# Antibody Fv design against the molybdopterin synthase catalytic subunit

The target was the molybdopterin synthase catalytic subunit from Rhodobacterales, possibly a single domain of it.

Target sequence: MSAPATGLRVVVQEAPFDFGAECAAFAEGRTDMGAVVTFAGMVRDDTGTLDAMEIEHYPGMTERALEGIAAEAQARWSLGEVLVIHRYGRMAPGERIMMVATAAPTAATPSRRPNT

Starting Fv, numbered sequentially along each chain: VH: DVQLQESGPSLVKPSQTLSLTCSVTGDSITNSFWSWIRKFPGNRLEYMGYVYVYGITFYNPSLKSRISITRDTSKNQYYLDLNSVTTEDTATYYCANLKKGYWGQGTLVTVSA VL: DIVLTQSPATLSVTPGNSVSLSCRASQSVSEYLHWYQQKSHESPRLLIKYASTLESGIPSRFRGRGRGTRFRLSINSVETEDFGMYFCQQNESQNPTFGGGTKLEIK

The predicted pose of the binder on its target:
């Protein structure tokens, strides 16, 4: 269930992730990848609001929703490796909400911005 | 105290677009799953789709390109558009948050010439 | 799509007796199966979430069991307010689905 299919790995967790460590480990040892792109999303204190952000985790549906988006991107852009780590629950401004790492065999742009 | 309220026409002609609004009070729609479900005559329930954080959507494959679910977080509302309706789309339509167990009262939409 | 088959389609019972309703999935849904009650002219009401967890405010005479493909909803000592439709619903797959329902009616 958690094993990636064809280089797709989606992780849904409440706990913070180590962005630097995950980026460093991503696609390490792959000699057939020509480009790697990483991205992290942050909780912002937009418009003077200091409230924490809270993202609903509906076990089952959250995982399927993120897997669907990641698989579509992988297919559309021919990505060899895709990692998505997304948090749920309460997060304060300045915390990382999520990260994406993608790798592609060519030097062309390996990914696009997530829809927001 | 969370309330969901469906609104829209109760009668739609075949080939037109069925458009419904769900107004949510007492909770924010921004970062949660917000669904549309319908009940046909004969008590069969069909899951239609959801909108979620970042505007991520899912649509039941049986409805394919006929369905669109959108939202307006500033109004705390989300919407159903179902195109090219036929009499087989006659049903009671519910908006819901399934995890929290919140449902609207339902609105009967009849598709008839 | 994961097909949920509920049986029996109709269940007649005298108040005070106990009943058990069945829901079978065409493939494993793990524990991601939920039970709803719907009375005439009302919206569905969540009874049991994740196979066996009783929703807040639901009487303890309702009990869910199961995992994988076989699930049951039990009602111990049925009360007159319990008559109506009962649906199972899964959210393991991309497309959540409902069962066809069991009508619980007075004998």
């Amino acid at each position: 269930m958690s094993a990636p299919a064809t280089g797709l790995r989606v992780v849904v967790q409440e706990a913070p992730f180590d962005f630097g460590a995950e980026c460093a480990a991503f696609a390490e040892g792959r000699t057939d990848m020509g480009a790697v792109v990483t991205f992290a999303g942050m909780v912002r204190d937009d418009t003077g609001t200091l409230d924490a952000m809270e993202i609903e985790h509906y076990p089952g549906m959250t995982e399927r929703a993120l897997e669907g988006i990641a698989a579509e991107a992988q297919a559309r852009w021919s990505l060899g490796e895709v990692l998505v780590i997304h948090r749920y629950g309460r997060m304060a401004p300045g915390e990382r909400i999520m990260m994406v790492a993608t790798a592609a065999p060519t030097a062309a742009t390996p990914s696009r911005r997530p829809n927001t | 105290d969370v309330q969901l309220q469906e609104s829209g026409p109760s009668l739609v002609k075949p080939s037109q677009t069925l458009s419904l609004t769900c107004s949510v009070t007492g909770d924010s729609i921004t970062n949660s799953f917000w669904s549309w479900i319908r009940k046909f005559p004969g008590n069969r329930l069909e899951y239609m789709g959801y909108v979620y954080v970042y505007g991520i959507t899912f649509y039941n494959p049986s409805l394919k390109s006929r369905i669109s679910i959108t939202r307006d977080t500033s109004k705390n509302q989300y919407y159903l558009d179902l195109n090219s309706v036929t009499t087989e789309d006659t049903a009671t339509y519910y908006c819901a948050n399934l995890k929290k167990g919140y449902w609207g009262q339902g609105t009967l939409v009849t598709v008839s010439a | 799509d994961i097909v949920l088959t509920q049986s029996p389609a109709t269940l007649s019972v005298t108040p005070g007796n106990s009943v058990s309703l069945s829901c079978r999935a065409s493939q494993s849904v793990s524990e991601y199966l939920h039970w709803y009650q719907q009375k005439s002219h009302e919206s569905p009401r969540l009874l049991i979430k994740y196979a066996s967890t009783l929703e807040s405010g639901i009487p303890s005479r309702f009990r869910g069991r199961g995992r994988g493909t076989r699930f049951r909803l039990s009602i111990n000592s049925v009360e007159t307010e319990d008559f109506g439709m009962y649906f199972c619903q899964q959210n393991e797959s991309q497309n959540p689905t409902f069962g066809g329902g069991t009508k619980l009616e007075i004998k």

All structures and outcomes described here came from computation, and none reflects a measured affinity.

## 1. VH N31S, VL N91S and VL Q94R

Together, VH N31S, VL N91S and VL Q94R were predicted to impair binding relative to the starting design, which remained the incumbent. In CDR-H1, serine lost asparagine's contacts with target E54 and I55. In CDR-L3, VL S91 hydrogen-bonded to the backbone of target M61 instead of P59, while VL R94 left target R64 for a salt bridge with E72. VH F33 and Y52 also lost hydrogen bonds to target E56, which may have outweighed the gains.

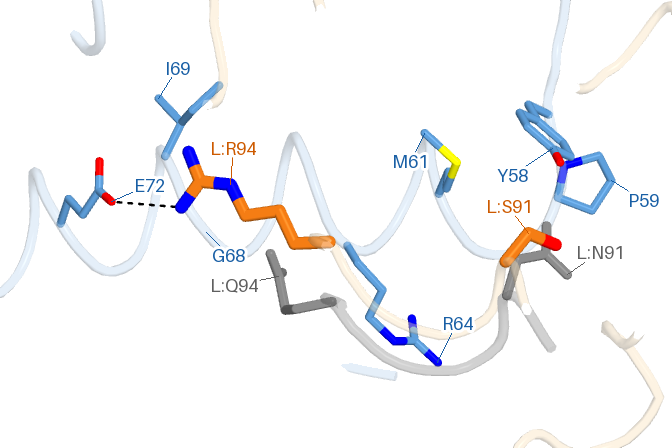
VL N91S and Q94R near target Y58, P59, M61, R64 and E72, with old side chains gray, new ones orange and target residues blue. The close-ups each come from a single predicted structure, whose polar contacts are dashed; the discussion ignores those that don't recur across predictions.

## 2. VH Y52H, VH N97I and VL Y32V

A large impairment of binding was predicted for VH Y52H, VH N97I and VL Y32V, and no reliable complex emerged. In the incumbent, VH Y52 (CDR-H2) hydrogen-bonded to target E56 and T62, VH N97 (CDR-H3) hydrogen-bonded to E56, and VL Y32 (CDR-L1) lay against P59. Isoleucine's side chain cannot hydrogen-bond, and the other replacements have less reach, so any could have contributed.

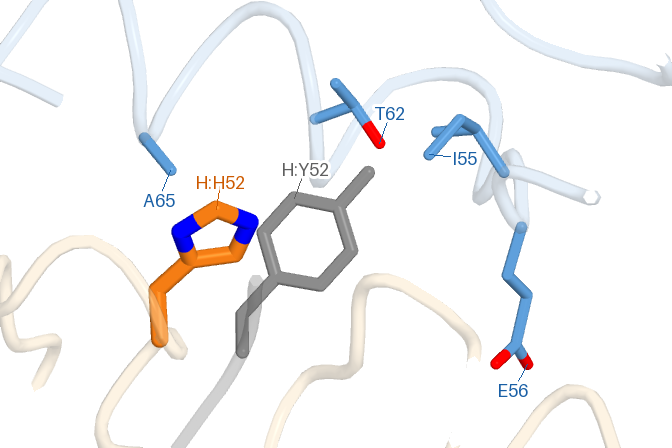
VH Y52H with target I55, E56, T62 and A65.

## 3. VH F33P, VH L98F and VL Y50R

VH F33P, VH L98F and VL Y50R were predicted to impair binding severely, leaving the pose uncertain. All three original residues had touched target Y58, from CDR-H1, CDR-H3 and CDR-L2 respectively. Proline was a plausible culprit, lacking both a backbone NH for bonding to target E56 and the ring that had covered Y58, M61, T62 and A65.

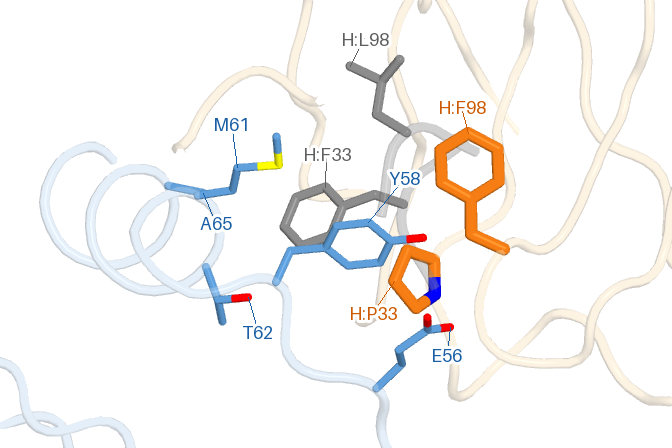
VH F33P and L98F with target E56, Y58, M61, T62 and A65.

## 4. VH N31G, VH K99R and VL N91S

The combination of VH N31G, VH K99R and VL N91S was predicted to improve binding and became the incumbent. Glycine gave up contacts with target E54 and I55 but retained the backbone bond to E56. In CDR-H3, arginine kept lysine's bond to the target H57 backbone and extended to P59. VL S91 again formed a backbone bond with target M61. Since that mutation also appeared in design 1, it did not guarantee a gain.

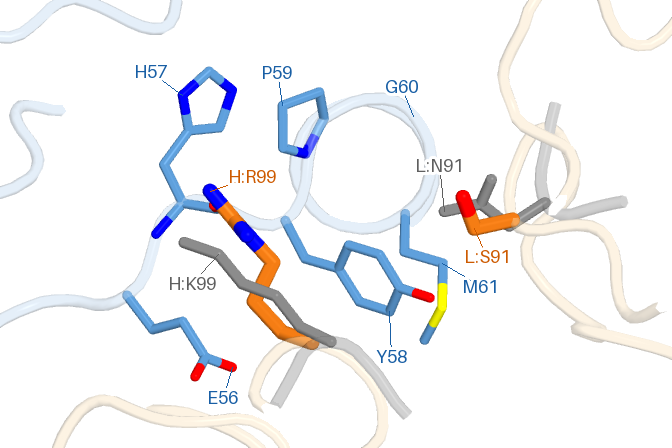
VH K99R and VL N91S along target E56 to M61.

## 5. VH S32N and VH F33R

Binding was predicted to be greatly impaired by VH S32N and F33R, and the complex could not be modelled reliably. VH S32 had rested against target E56. Its neighbour's phenyl ring had occupied a largely nonpolar surface around target Y58 and M61, where a charged arginine would probably be difficult to bury.

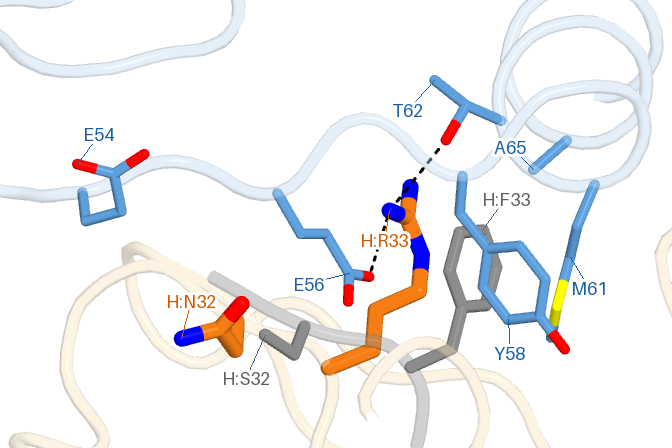
VH S32N and F33R with target E54, E56, Y58, M61, T62 and A65.

## 6. VH Y54D, VH N97R and VL S91N

VH Y54D, VH N97R and VL S91N were predicted to leave binding essentially unchanged and were not retained. In CDR-H2, aspartate kept the hydrogen bond to target H86 but lost tyrosine's packing. VH R97 replaced a hydrogen bond to target E56 with a salt bridge, and VL N91 returned to the target P59 backbone. Gains and losses may have cancelled.

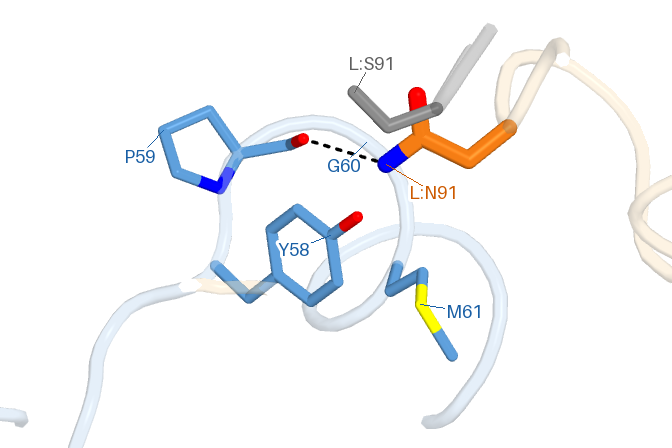
VL S91N beside target Y58, P59, G60 and M61.

## 7. VH S32G and VH Y54F

Pairing VH S32G with Y54F was predicted to improve binding, and both were carried forward. Glycine made only marginal contact with target E56, which VH F33 now touched with its packing surface. Without its hydroxyl, the VH 54 ring moved from target H86 to G41, I97 and M98, while VH Y52 took over the hydrogen bond to H86. These nonpolar strand residues plausibly suited phenylalanine, although neither mutation was tested alone.

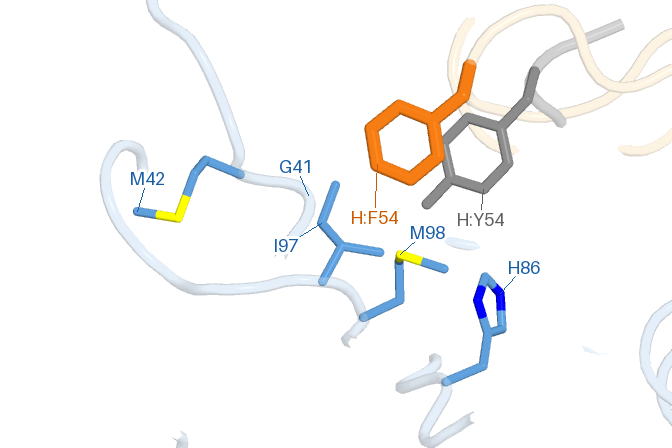
VH Y54F with target G41, M42, H86, I97 and M98.

## 8. VH R99Y, VL Y32I and VL S91Y

VH R99Y, VL Y32I and VL S91Y were predicted to impair binding markedly. VH Y99 lost arginine's contact with target E56 and its bond to the H57 backbone. VL I32 only grazed target P59 and G60, where tyrosine had packed, and VL Y91 touched M61 without serine's backbone bond. Hydrophobic contact apparently did not compensate for the lost hydrogen bonds.

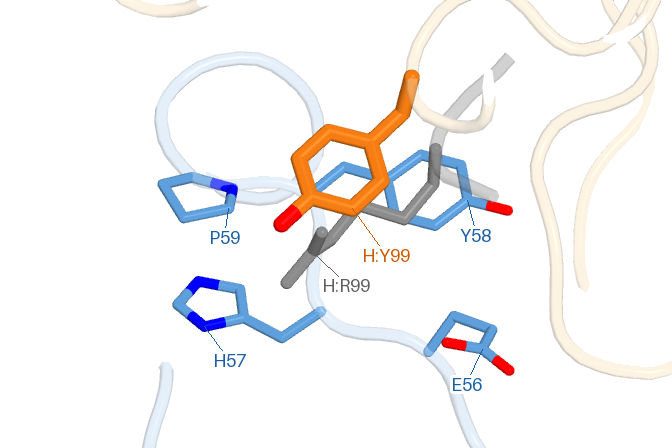
VH R99Y with target E56, H57, Y58 and P59.

## 9. VH N97Y, VH L98Y and VL S93E

For VH N97Y, VH L98Y and VL S93E, the prediction was strongly impaired binding, with no dependable structure. VH N97 and L98 had engaged target E56 and Y58 respectively, whereas VL S93 in CDR-L3 had only brushed M61 and R64. Adjacent tyrosines may have overcrowded CDR-H3.

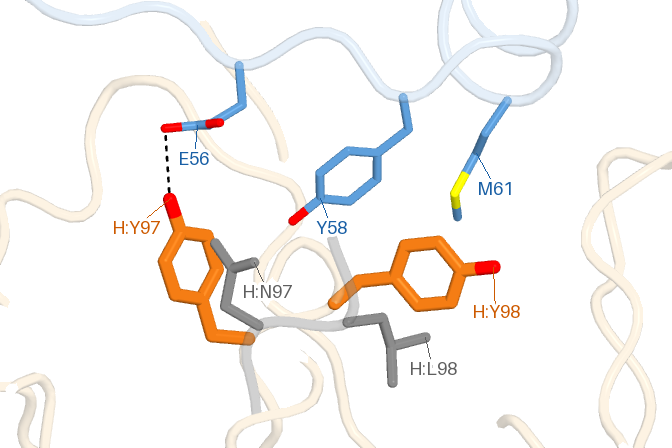
VH N97Y and L98Y with target E56, Y58 and M61.

## 10. VH G31N and VL S30D

VH G31N and VL S30D were predicted to impair binding substantially. The restored asparagine touched target I55 and kept the backbone bond to E56, but VH T30 lost target M53 and VH F33 lost its packing against E56. VL 30, in CDR-L1, made no persistent contact as either residue. This suggested that glycine helped seat CDR-H1, though an indirect effect of the aspartate remained possible.

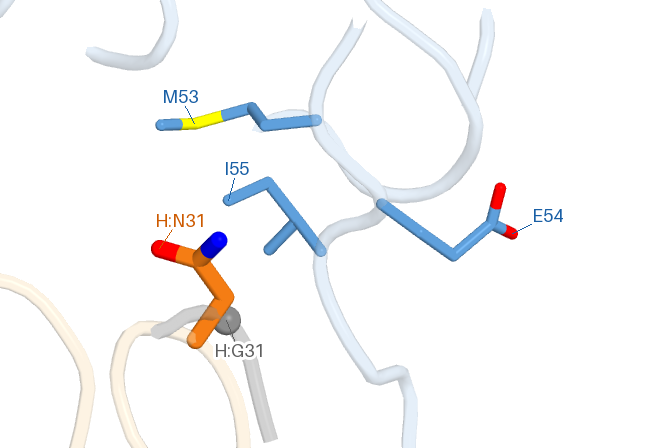
VH G31N beside target M53, E54 and I55.

## 11. VH G31K, VL E92Q and VL S93L

Predicted binding was heavily impaired by VH G31K, VL E92Q and VL S93L. Lysine reached target E54, but the same neighbouring CDR-H1 contacts disappeared as in design 10. In CDR-L3, neutral glutamine forfeited the salt bridge to target R64, and leucine's new packing against that arginine was apparently insufficient compensation.

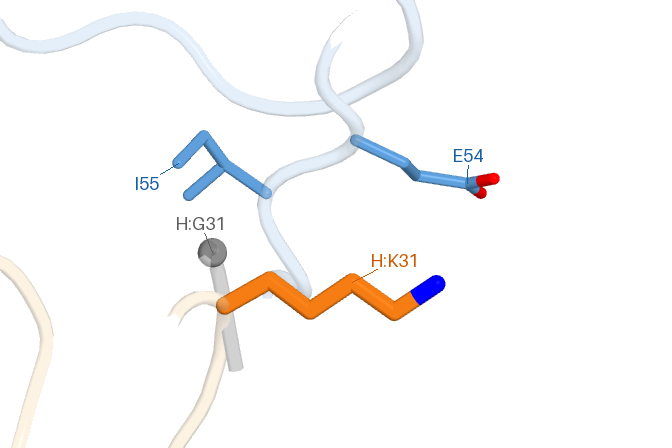
VH G31K beside target E54 and I55.

## 12. VH G32R, VL Y50N and VL Q94E

VH G32R, VL Y50N and VL Q94E were predicted to improve binding, giving a new incumbent. Arginine packed against target E56 and formed a salt bridge with it, while VH K100 lost its own. VL N50 relinquished tyrosine's faint contacts with target Y58 and P59, and VL E94 touched A65 as glutamine had. VH I56 regained target I69. The new charge pairing was the most evident explanation, but it was not isolated.

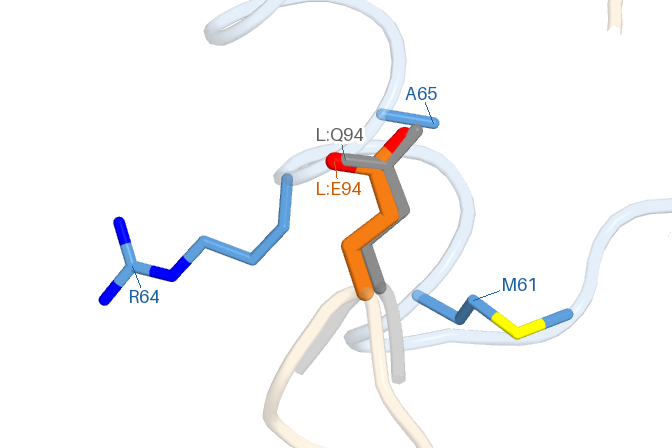
VL Q94E with target M61, R64 and A65.

## 13. VH R32K, VH Y52F and VL H34I

Introducing VH R32K, VH Y52F and VL H34I was predicted to impair binding. Despite its charge, lysine touched target E56 without a salt bridge. Phenylalanine still met target H86 but lacked the hydroxyl for hydrogen bonding to H86 and the E56 backbone. VL 34 in CDR-L1 remained marginal to target Y58, although VL Q89 lost its bond to that residue. Conservative replacements thus appeared to sacrifice useful polar geometry.

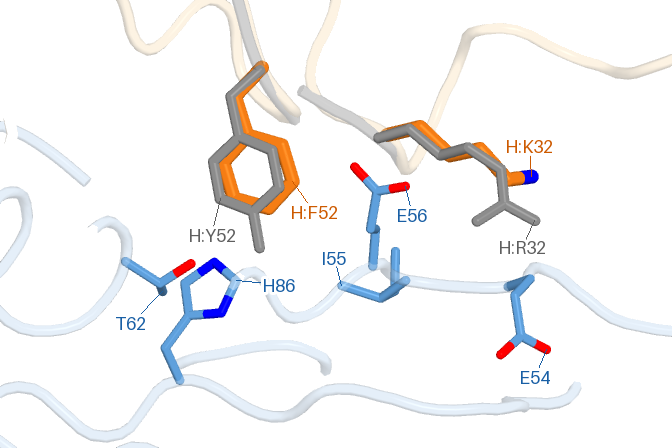
VH R32K and Y52F with target E54, I55, E56, T62 and H86.

## 14. VH L98W, VH R99M and VL E92W

The design carrying VH L98W, VH R99M and VL E92W was predicted to impair binding. VH W98 added contact with target M61, but methionine kept only Y58 among arginine's partners. VL W92 exchanged the salt bridge to target R64 for packing and a backbone bond to M61. The added nonpolar surface seemingly did not repay the loss of charged side chains.

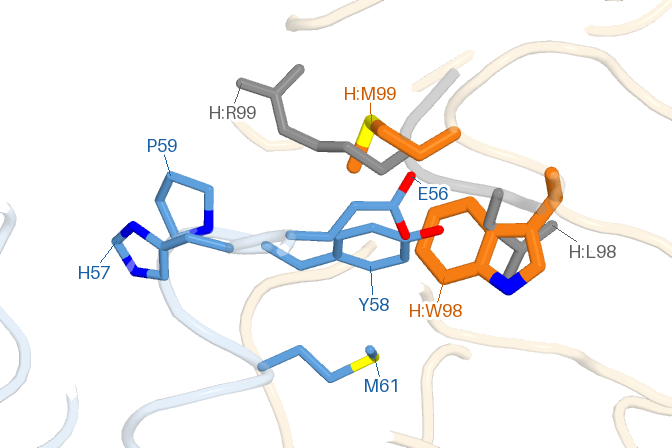
VH L98W and R99M with target E56, H57, Y58, P59 and M61.

## 15. VH I56T and VL Y32S

With VH I56T and VL Y32S, binding was predicted to be impaired. Threonine in CDR-H2 scarcely reached target I69, which isoleucine had packed against, and serine abandoned tyrosine's contacts with target P59 and G60. No other contacts changed, suggesting that at least one of these nonpolar patches mattered.

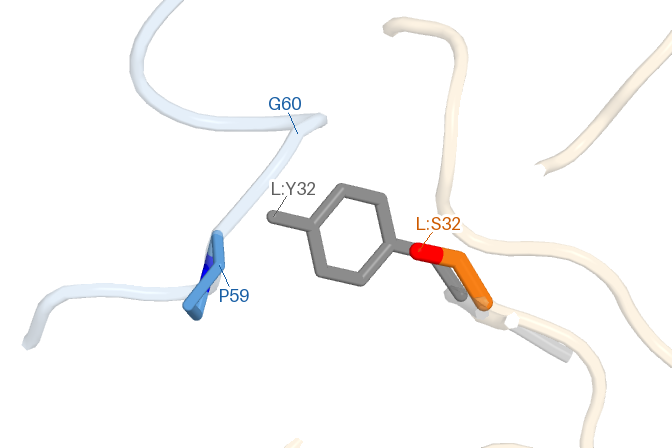
VL Y32S beside target P59 and G60.

## 16. VH N97H and VL S91M

VH N97H and VL S91M were predicted to impair binding considerably. Histidine preserved the hydrogen bond to target E56, whereas methionine packed against M61 at the expense of serine's backbone bond. The VH R32 salt bridge also disappeared, as did contacts from VH L98 to target Y58 and VL Y32 to target P59. The larger side chains may have displaced the target loop.

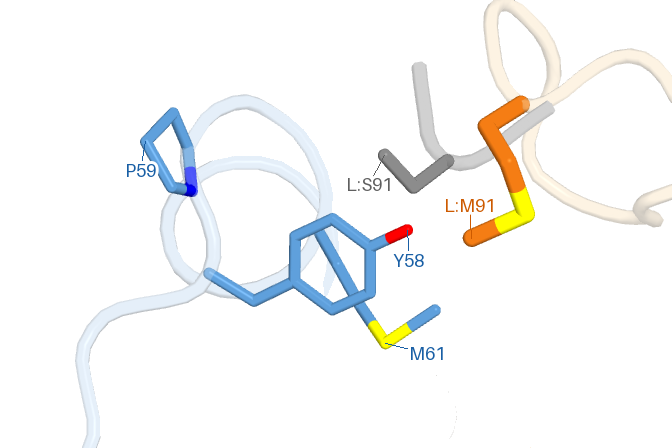
VL S91M with target Y58, P59 and M61.

## 17. VL Q89P and VL S91N

A severe impairment of binding was predicted for VL Q89P and S91N, both in CDR-L3. Proline removed glutamine's hydrogen bond to target Y58, while asparagine kept the backbone bond to M61. VH L98 also lost target Y58. Because VL S91N had appeared in the neutral design 6, proline was the likelier cause, perhaps through backbone distortion.

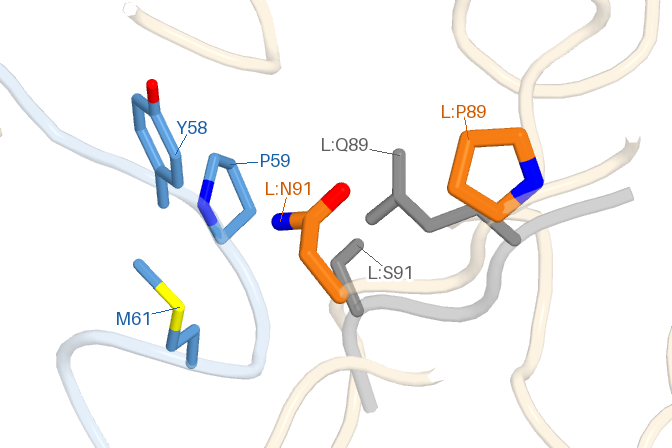
VL Q89P and S91N with target Y58, P59 and M61.

## 18. VH G31L, VH F33A and VL Y32H

VH G31L, VH F33A and VL Y32H were predicted to impair binding sharply. Leucine gained contacts with target M53, E54 and I55, but VH T30 lost M53. Alanine kept the backbone bond to target E56 while surrendering all of phenylalanine's packing, probably leaving a central gap. VL H32 retained target P59 but not G60.

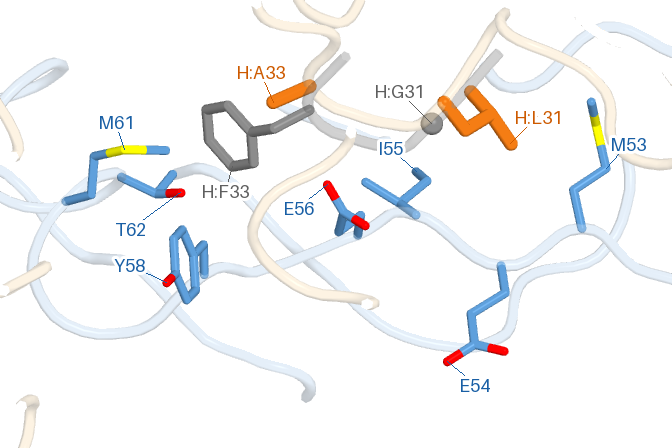
VH G31L and F33A with target M53 to E56, Y58, M61 and T62.

## 19. The resulting Fv and the target's preferences

Design 12 was the best overall, with a confidently modelled interface, and was predicted to improve binding greatly over the start. It carried VH N31G, S32R, Y54F and K99R, and VL Y50N, N91S and Q94E.

Final Fv: VH: DVQLQESGPSLVKPSQTLSLTCSVTGDSITGRFWSWIRKFPGNRLEYMGYVYVFGITFYNPSLKSRISITRDTSKNQYYLDLNSVTTEDTATYYCANLRKGYWGQGTLVTVSA VL: DIVLTQSPATLSVTPGNSVSLSCRASQSVSEYLHWYQQKSHESPRLLIKNASTLESGIPSRFRGRGRGTRFRLSINSVETEDFGMYFCQQSESENPTFGGGTKLEIK

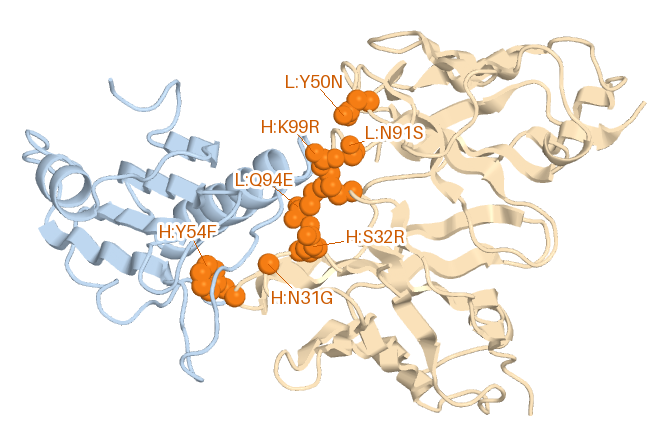
The final complex, with the target pale blue, the binder pale orange and side chains that differ from the start as orange spheres.

Because mutations were always combined, individual preferences remained inferences. The predictions favored a polar grip on the target loop from E56 to P59: glycine at VH 31 for backbone pairing, arginines at VH 32 and 99, tyrosine at VH 52, and a hydrogen-bonding residue such as asparagine at VH 97. Glutamine at VL 89 bonded to target Y58, a small serine at VL 91 suited the M61 backbone, and glutamate at VL 92 complemented R64.

Nonpolar contacts completed the interface. The predictions favored phenylalanine at VH 33 and leucine at VH 98 around target Y58, phenylalanine at VH 54 against I97 and M98, isoleucine at VH 56 against I69, and tyrosine at VL 32 over P59 and G60. They disfavored designs that replaced VH F33, put side chains back at VH 31, added bulk at VH 98 or VL 91, introduced proline at contact positions, or traded charged anchors for hydrophobic surface.